The target was an MBL fold metallo-hydrolase from Actinomycetes.

Target sequence: MPAVGYRIEADGLTIAYTGDTAWTDELVELARNADIFICEATWCSNEEGTPPDMHLTGYEAGKAATLAGVKKLVLTHIPPYADGEEALGAAKSTFTGDVELAYLGMELGG

Starting minibinder sequence: QRDALLRFVRRTIAAVRRVLAREGIRLSDVTTVRVDPRRGRVSVRIDGARRRLRFPRSFDPGVSDDSDGVTVEVIPL

Predicted structure:
Amino acid sequence: MPAVGYRIEADGLTIAYTGDTAWTDELVELARNADIFICEATWCSNEEGTPPDMHLTGYEAGKAATLAGVKKLVLTHIPPYADGEEALGAAKSTFTGDVELAYLGMELGG
Amino acid sequence: QRDALLRFVRRTIAAVRRVLAREGIRLSDVTTVRVDPRRGRVSVRIDGARRRLRFPRSFDPGVSDDSDGVTVEVIPL
Repeated sequence: MPAVGYRIEADGLTIAYTGDTAWTDELVELARNADIFICEATWCSNEEGTPPDMHLTGYEAGKAATLAGVKKLVLTHIPPYADGEEALGAAKSTFTGDVELAYLGMELGG
Repeated sequence: QRDALLRFVRRTIAAVRRVLAREGIRLSDVTTVRVDPRRGRVSVRIDGARRRLRFPRSFDPGVSDDSDGVTVEVIPL
């Protein structure tokens, strides 16, 4: 099943959103200059992601955010058994802008 | 409104997928979906060609009726 991302423009705001995906250069084009990039980081800080080519690490989410020049990175798809701080740390090692975890009750625009 | 952004994004994507499914249009064939709430219309671009779909007010991407509308570009990954 091919993965797709979505680029949503509303009220002057550009939001890029991945579904489940592995690394692809198209992530950069998806997120290019987005105000908010919502990206999965299912593998958190694990660089050995297995099975390969199924999900992203926090390092890869941050890398895509950096290459795309996004203003804000929101990490999502963190498994309930995982430590979201590990995903944050990984993303922050590759992206110096704002990084947040997605969670119930999160407010990004208001 | 603390989860407003994620809720907006999820609702918008679900609505786009539902529209496309109702019209028998595969998501992989679409490049752009534009919603014009003032006209109650959705237009879909497939391989550079635009296709207009009449859409009832039940399609709600989470923007007000007086907004500039919502554009969704579908990017193969």

Every structure and every judgement of binding below came from prediction rather than measurement.

Relative to the starting design, changing valine 70 to arginine and isoleucine 75 to valine made a far poorer predicted binder. The binder's Ile75 had paired its backbone with target Gly5 and rested against Leu30, while its Val70 had grazed target Ile8, Glu9 and Ala10. The variant could not be placed reliably on the target, so the responsible change remained unknown.

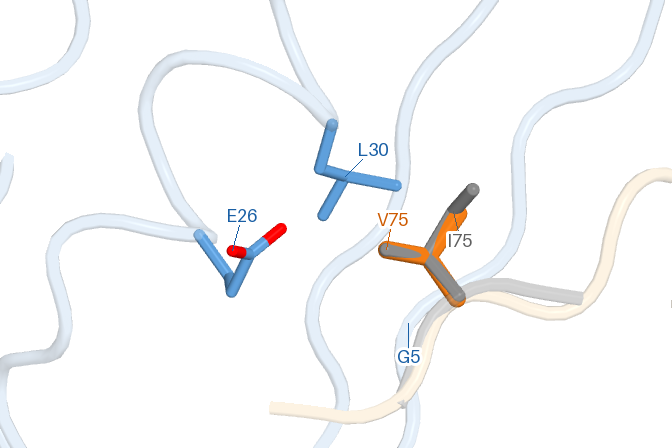
Isoleucine 75 to valine near target Gly5, Glu26 and Leu30, with the old side chain gray, the new one orange and target residues blue. In every panel, a dashed line is a polar contact in that particular model; the discussion ignores those that don't recur across predictions.

Following the changes of leucine 6 to histidine, phenylalanine 8 to tyrosine and serine 67 to phenylalanine, predicted binding was severely impaired. On the binder's first helix, Leu6 had contacted target Ile38 and Ala102, and Phe8 had covered target Ile8, Ala10 and Ile15. More polar side chains may have suited this nonpolar surface badly, although no dependable complex emerged to show it.

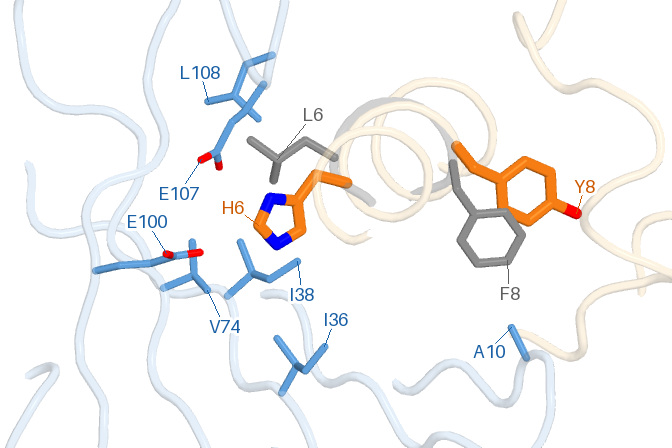
Leucine 6 to histidine and phenylalanine 8 to tyrosine, with target residues including Ala10, Ile36 and Ile38.

The variant combining valine 9 to glutamine, leucine 27 to phenylalanine and serine 67 to arginine showed much poorer predicted binding. The binder's Val9 had nestled among target Ile8, Ile15 and Tyr17, where burying an amide would probably be costly. The variant's position was uncertain, however, and either loop change could have contributed.

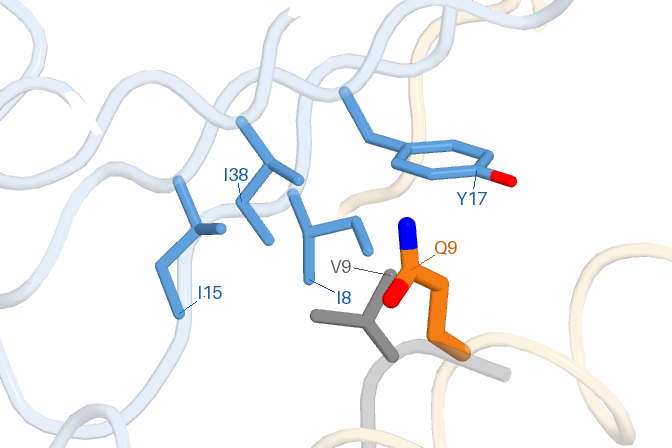
Valine 9 to glutamine, with target Ile8, Ile15, Tyr17 and Ile38.

Leucine 6 to phenylalanine was examined together with leucine 27 to phenylalanine, and predicted binding was diminished. The binder's Phe6 kept the leucine's partners and added target Val74 and Met106, whereas its Phe27 only brushed target Tyr6, against which leucine had packed. Greater bulk apparently gave no better fit overall, and the starting design remained the baseline.

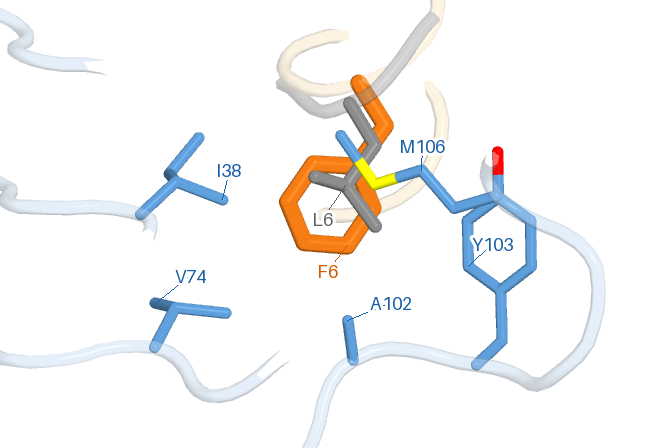
Leucine 6 to phenylalanine, with target Ile38, Val74, Ala102, Tyr103 and Met106.

The design with leucine 27 to valine, valine 70 to isoleucine and leucine 77 to tyrosine was a predicted improvement on the baseline. The binder's Tyr77 preserved the backbone pairing with target Ala3 and the surrounding packing, reached Leu30, and bonded to the Thr18 backbone, although a hydrogen bond to Thr24 was lost. A ring tipped with a hydroxyl plausibly suited this partly polar pocket. The binder's Val27 met target Val4 as well as Tyr6, while its Ile70 stayed peripheral. All three changes were carried forward.

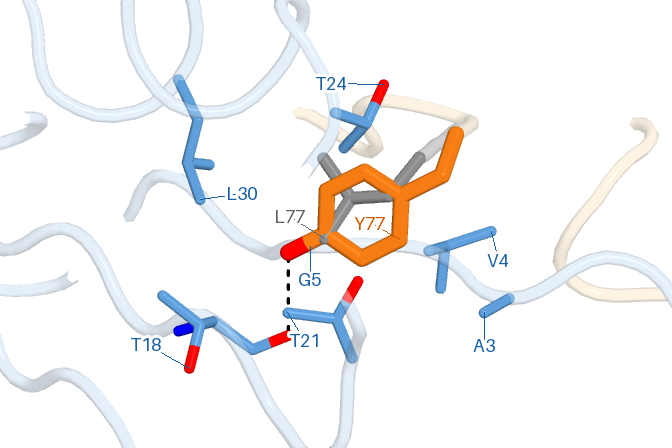
Leucine 77 to tyrosine, with target residues including Ala3, Thr18, Thr21, Thr24 and Leu30.

Introduced into this new baseline, valine 35 to isoleucine and glutamate 73 to threonine improved predicted binding, and both were kept. The binder's Thr73 retained the backbone bond to target Arg7 but no longer packed against it, and position 35 made no lasting target contact in either form. Elsewhere, binder Arg10 gained target Glu107 while other helix contacts lapsed. The contacts did not clearly explain the gain, though both new residues favor strands and may have steadied the fold.

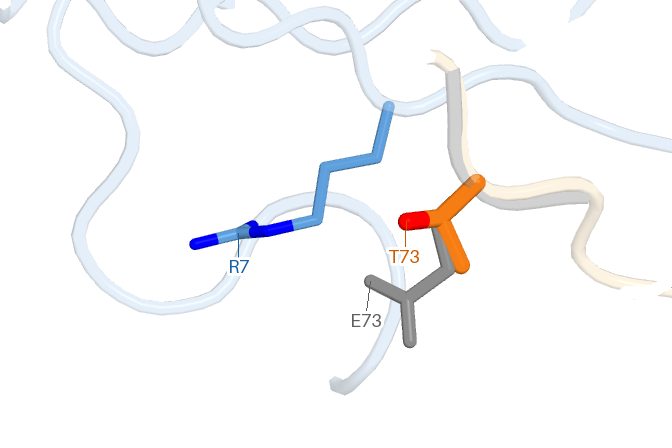
Glutamate 73 to threonine, with target Arg7.

Compared with that baseline, changing leucine 6 to lysine and tyrosine 77 to leucine gave a poorer predicted binder. The binder's Lys6 formed a salt bridge with target Glu100 but left Ile38 and Ala102. Its Leu77 still packed extensively, yet lacked the hydrogen bond to target Thr18. The new charge pair seemingly did not repay these losses.

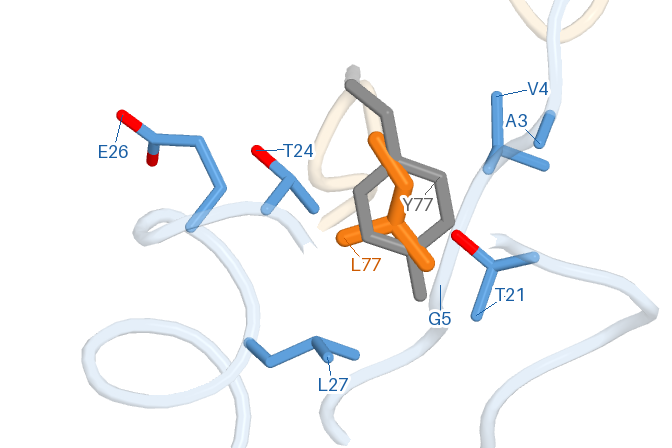
Tyrosine 77 to leucine, with target residues including Ala3, Thr21, Thr24 and Leu27.

After leucine 6 was changed to alanine and isoleucine 70 to leucine, the modelled complex showed greatly impaired binding. The binder's Ala6 kept target Met106 but lost Ile38 and Ala102, while its Leu70 was as marginal as the isoleucine had been. Lost nonpolar packing beneath the helix seemed the likelier cause, although the changes were not separated.

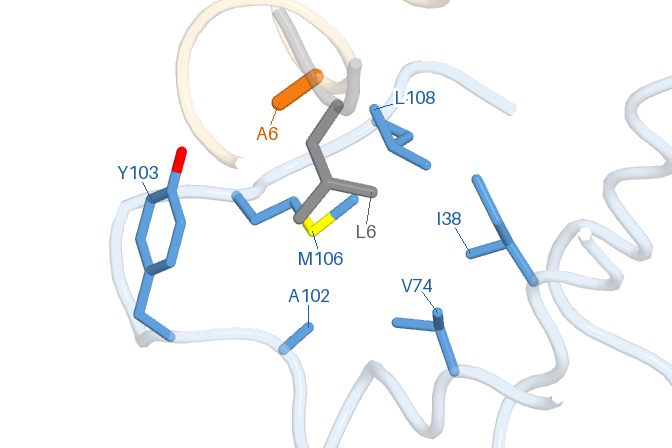
Leucine 6 to alanine, with target residues including Ile38, Ala102 and Met106.

The variant carrying arginine 17 to aspartate, valine 44 to isoleucine and isoleucine 70 to valine showed better predicted binding and became the baseline. The binder's Asp17 gave up arginine's hydrogen bond to target Tyr6, its restored Val70 settled against target Ala10, and its Ile44 made no persistent target contact. Along the helix, Leu5, Val9 and Thr12 gained target Ile38, Tyr17 and Ile8 respectively, as binder Val9 and Arg10 shed other contacts. The benefit may have come from a reseated helix, but no single change could be credited.

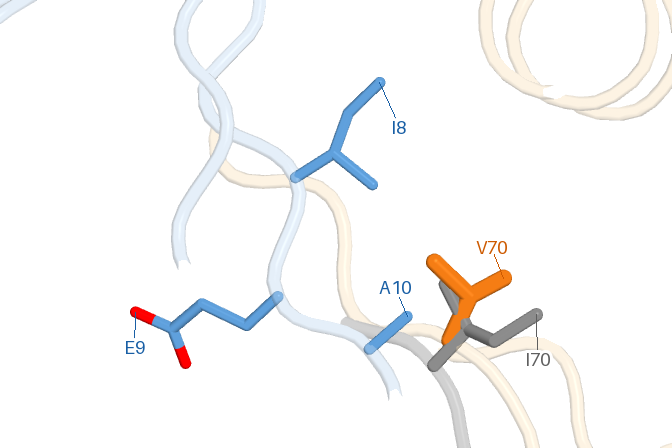
Isoleucine 70 to valine, with target Ile8, Glu9 and Ala10.

When aspartate 17 to glutamate, serine 67 to lysine and valine 72 to leucine were examined, predicted binding was reduced. The binder's Glu17 recovered a hydrogen bond to target Tyr6, and its Lys67 lost a faint contact with target Asp11. Its Leu72 still lay against target Tyr6 and Ile8, but binder Thr12 parted from Ile8, suggesting that the larger strand residue crowded the helix.

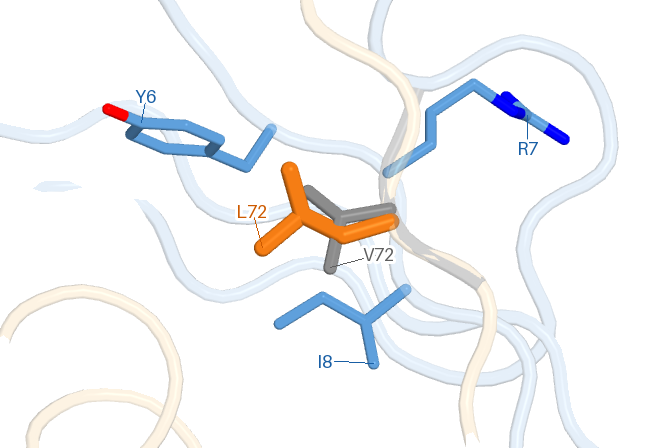
Valine 72 to leucine, with target Tyr6, Arg7 and Ile8.

The design with isoleucine 13 to leucine, isoleucine 75 to serine and tyrosine 77 to phenylalanine was a large predicted regression from the baseline. The binder's Ser75 and Phe77 kept their backbone pairing, but both lost target Leu30, and without its hydroxyl the ring could not bond to target Thr18. These losses probably mattered more than the contact that binder Leu13 added with target Ile8.

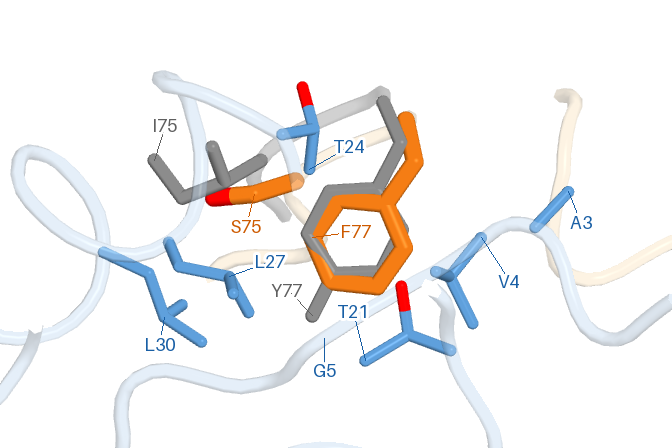
Tyrosine 77 to phenylalanine and isoleucine 75 to serine, with target residues including Ala3, Gly5, Thr21 and Leu30.

Brought into the binder together, glycine 69 to phenylalanine and valine 72 to glycine were a major setback for predicted binding. The binder's Val72 had leaned on target Tyr6 and Ile8, and glycine would remove that packing while loosening the strand. Replacing Gly69 might also have strained the binder's loop. Neither idea could be checked, because the variant had no trustworthy bound structure.

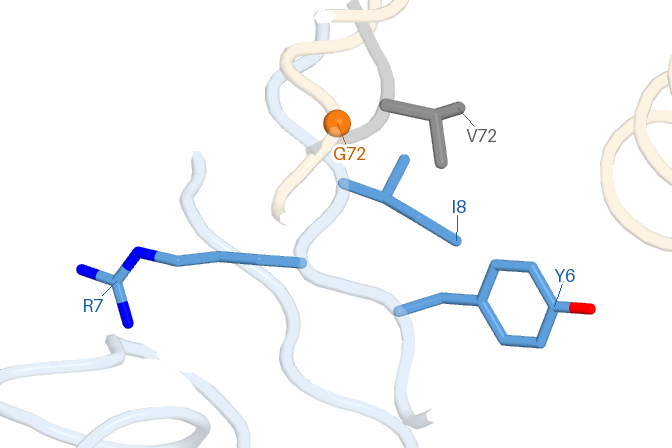
Valine 72 to glycine, laid onto the earlier design's pose, with target Tyr6, Arg7 and Ile8.

Relative to the baseline, valine 74 to leucine, isoleucine 75 to phenylalanine and proline 76 to serine produced a weaker predicted binder. The binder's Leu74 added target Tyr6, and its Phe75 spread onto target Arg7 and Glu29, while its Ser76 remained marginal. Meanwhile, binder Leu5 and Val9 lost target Ile38 and Tyr17 respectively. A bulkier strand may have shifted the helix, but the local contacts alone did not explain the decline.

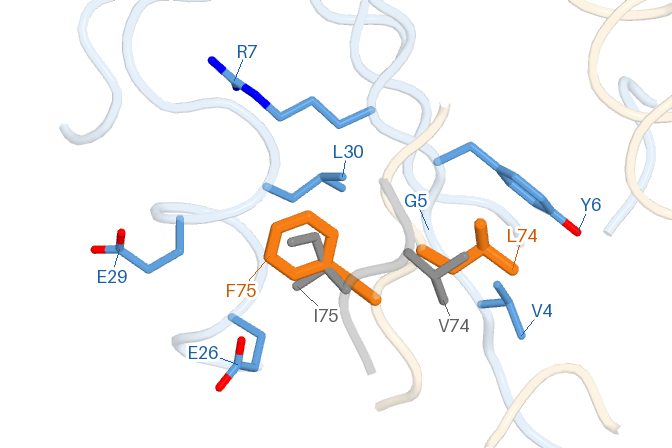
Isoleucine 75 to phenylalanine and valine 74 to leucine, with target residues including Tyr6, Arg7, Glu29 and Leu30.

Following the changes of arginine 2 to lysine, phenylalanine 8 to tryptophan and serine 28 to tyrosine, computed binding was impaired. The binder's Lys2 preserved the salt bridge with target Glu100, and its Tyr28 met target Pro2. Its Trp8, however, held only target Ile8, having lost Ala10 and Ile15, which suggested that the larger ring fitted this patch less well.

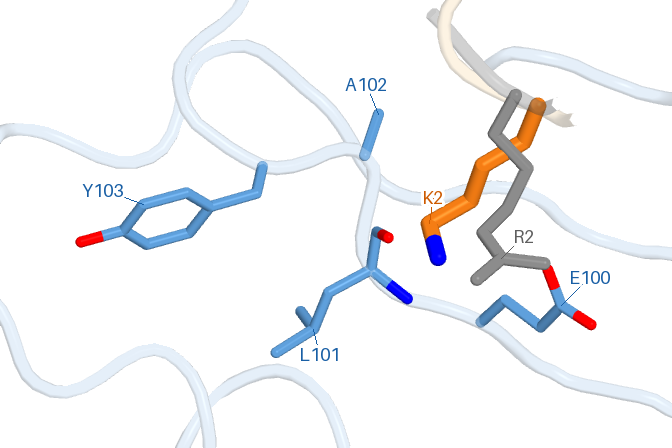
Arginine 2 to lysine, with target Glu100, Leu101, Ala102 and Tyr103.

The variant with glutamine 1 to asparagine, leucine 5 to glutamate and valine 70 to phenylalanine showed far poorer predicted binding. The binder's Leu5 had spanned target Ile15, Ile36 and Ile38, whereas glutamate touched only Ile36. Its Phe70 retained target Ala10, and its Asn1 had no stable partner. Placing a charge against the isoleucine cluster was therefore the most plausible cause.

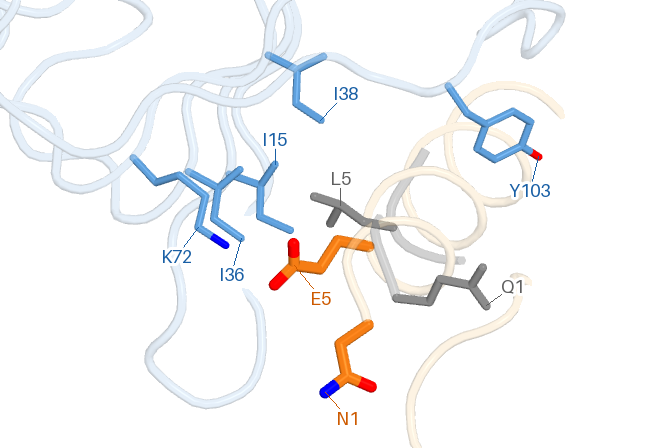
Leucine 5 to glutamate and glutamine 1 to asparagine, with target residues including Ile15, Ile36 and Ile38.

Isoleucine 13 to alanine, threonine 71 to isoleucine and threonine 73 to serine were examined together, and predicted binding fell sharply. The binder's Ala13 still touched target Tyr6 and Tyr17, and its strand kept the backbone bonds to target Glu9 and Arg7. The contacts thus left the result unexplained, although alanine would bury less of the aromatic surface and serine favors strands less than threonine does.

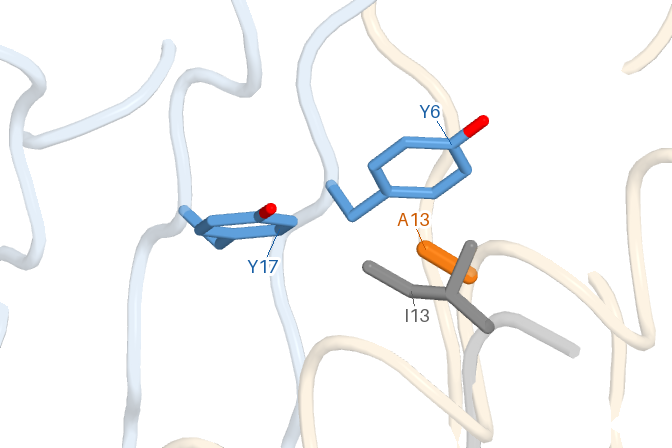
Isoleucine 13 to alanine, with target Tyr6 and Tyr17.

The design with isoleucine 75 to valine and tyrosine 77 to lysine was a steep predicted regression from the baseline. The binder's Val75 kept target Leu30 and added Arg7. Its Lys77 bonded to the backbones of target Thr18 and Asp20 but abandoned Thr24, Glu26, Leu27 and Leu30. Hydrogen bonding in this pocket apparently could not replace broad packing, though the smaller residue at binder position 75 may have shared the blame.

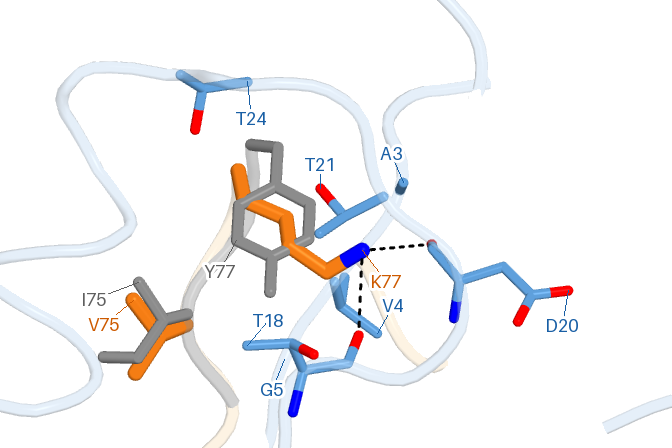
Tyrosine 77 to lysine and isoleucine 75 to valine, with target residues including Gly5, Thr18, Asp20 and Thr24.

The best design overall carried leucine 27 to valine, leucine 77 to tyrosine, valine 35 to isoleucine, glutamate 73 to threonine, arginine 17 to aspartate and valine 44 to isoleucine, with position 70 returned to valine. It was predicted to bind far better than the starting design, and its interface was modelled with confidence.

Final sequence: QRDALLRFVRRTIAAVDRVLAREGIRVSDVTTVRIDPRRGRVSIRIDGARRRLRFPRSFDPGVSDDSDGVTVTVIPY

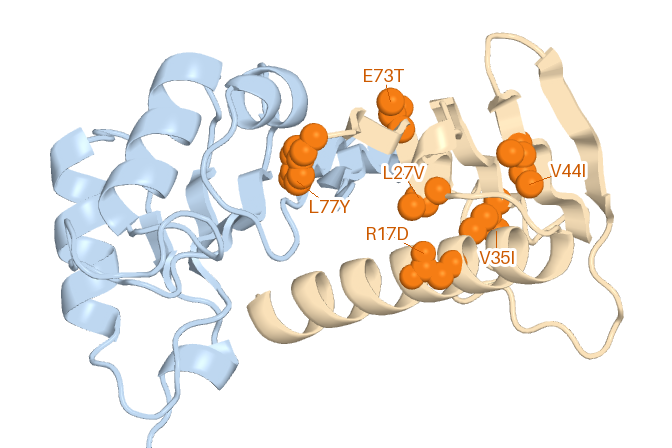
The whole final complex, with the target pale blue, the binder pale orange and the side chains that differ from the start as orange spheres.

Taken together, the predictions favored a binder that paired a strand with the target and laid a nonpolar helix face beside it. Binder positions 71, 73, 75 and 77 made backbone bonds to target Glu9, Arg7, Gly5 and Ala3. The preferred strand residues were beta-branched, with valine at 70, 72 and 74, threonine at 71 and 73, and isoleucine at 75. Tyrosine was favored at 77, where it combined broad packing with a hydrogen bond to target Thr18.

On the helix, the predictions favored Leu5, Leu6, Phe8, Val9 and Ile13, which together covered target Tyr6, Ile8, Ala10, Ile15, Tyr17, Ile36, Ile38 and Ala102. At the margins, binder Arg2 paired with target Glu100, and a compact binder Val27 met target Val4 and Tyr6. Designs fared worse in prediction when they put polar or charged residues on the helix's nonpolar face, cut packing residues down to alanine, serine or glycine, or introduced bulkier rings at binder positions 6, 8, 27 or 75, even when new contacts appeared. Because every design combined several changes, these preferences for individual positions remained inferences.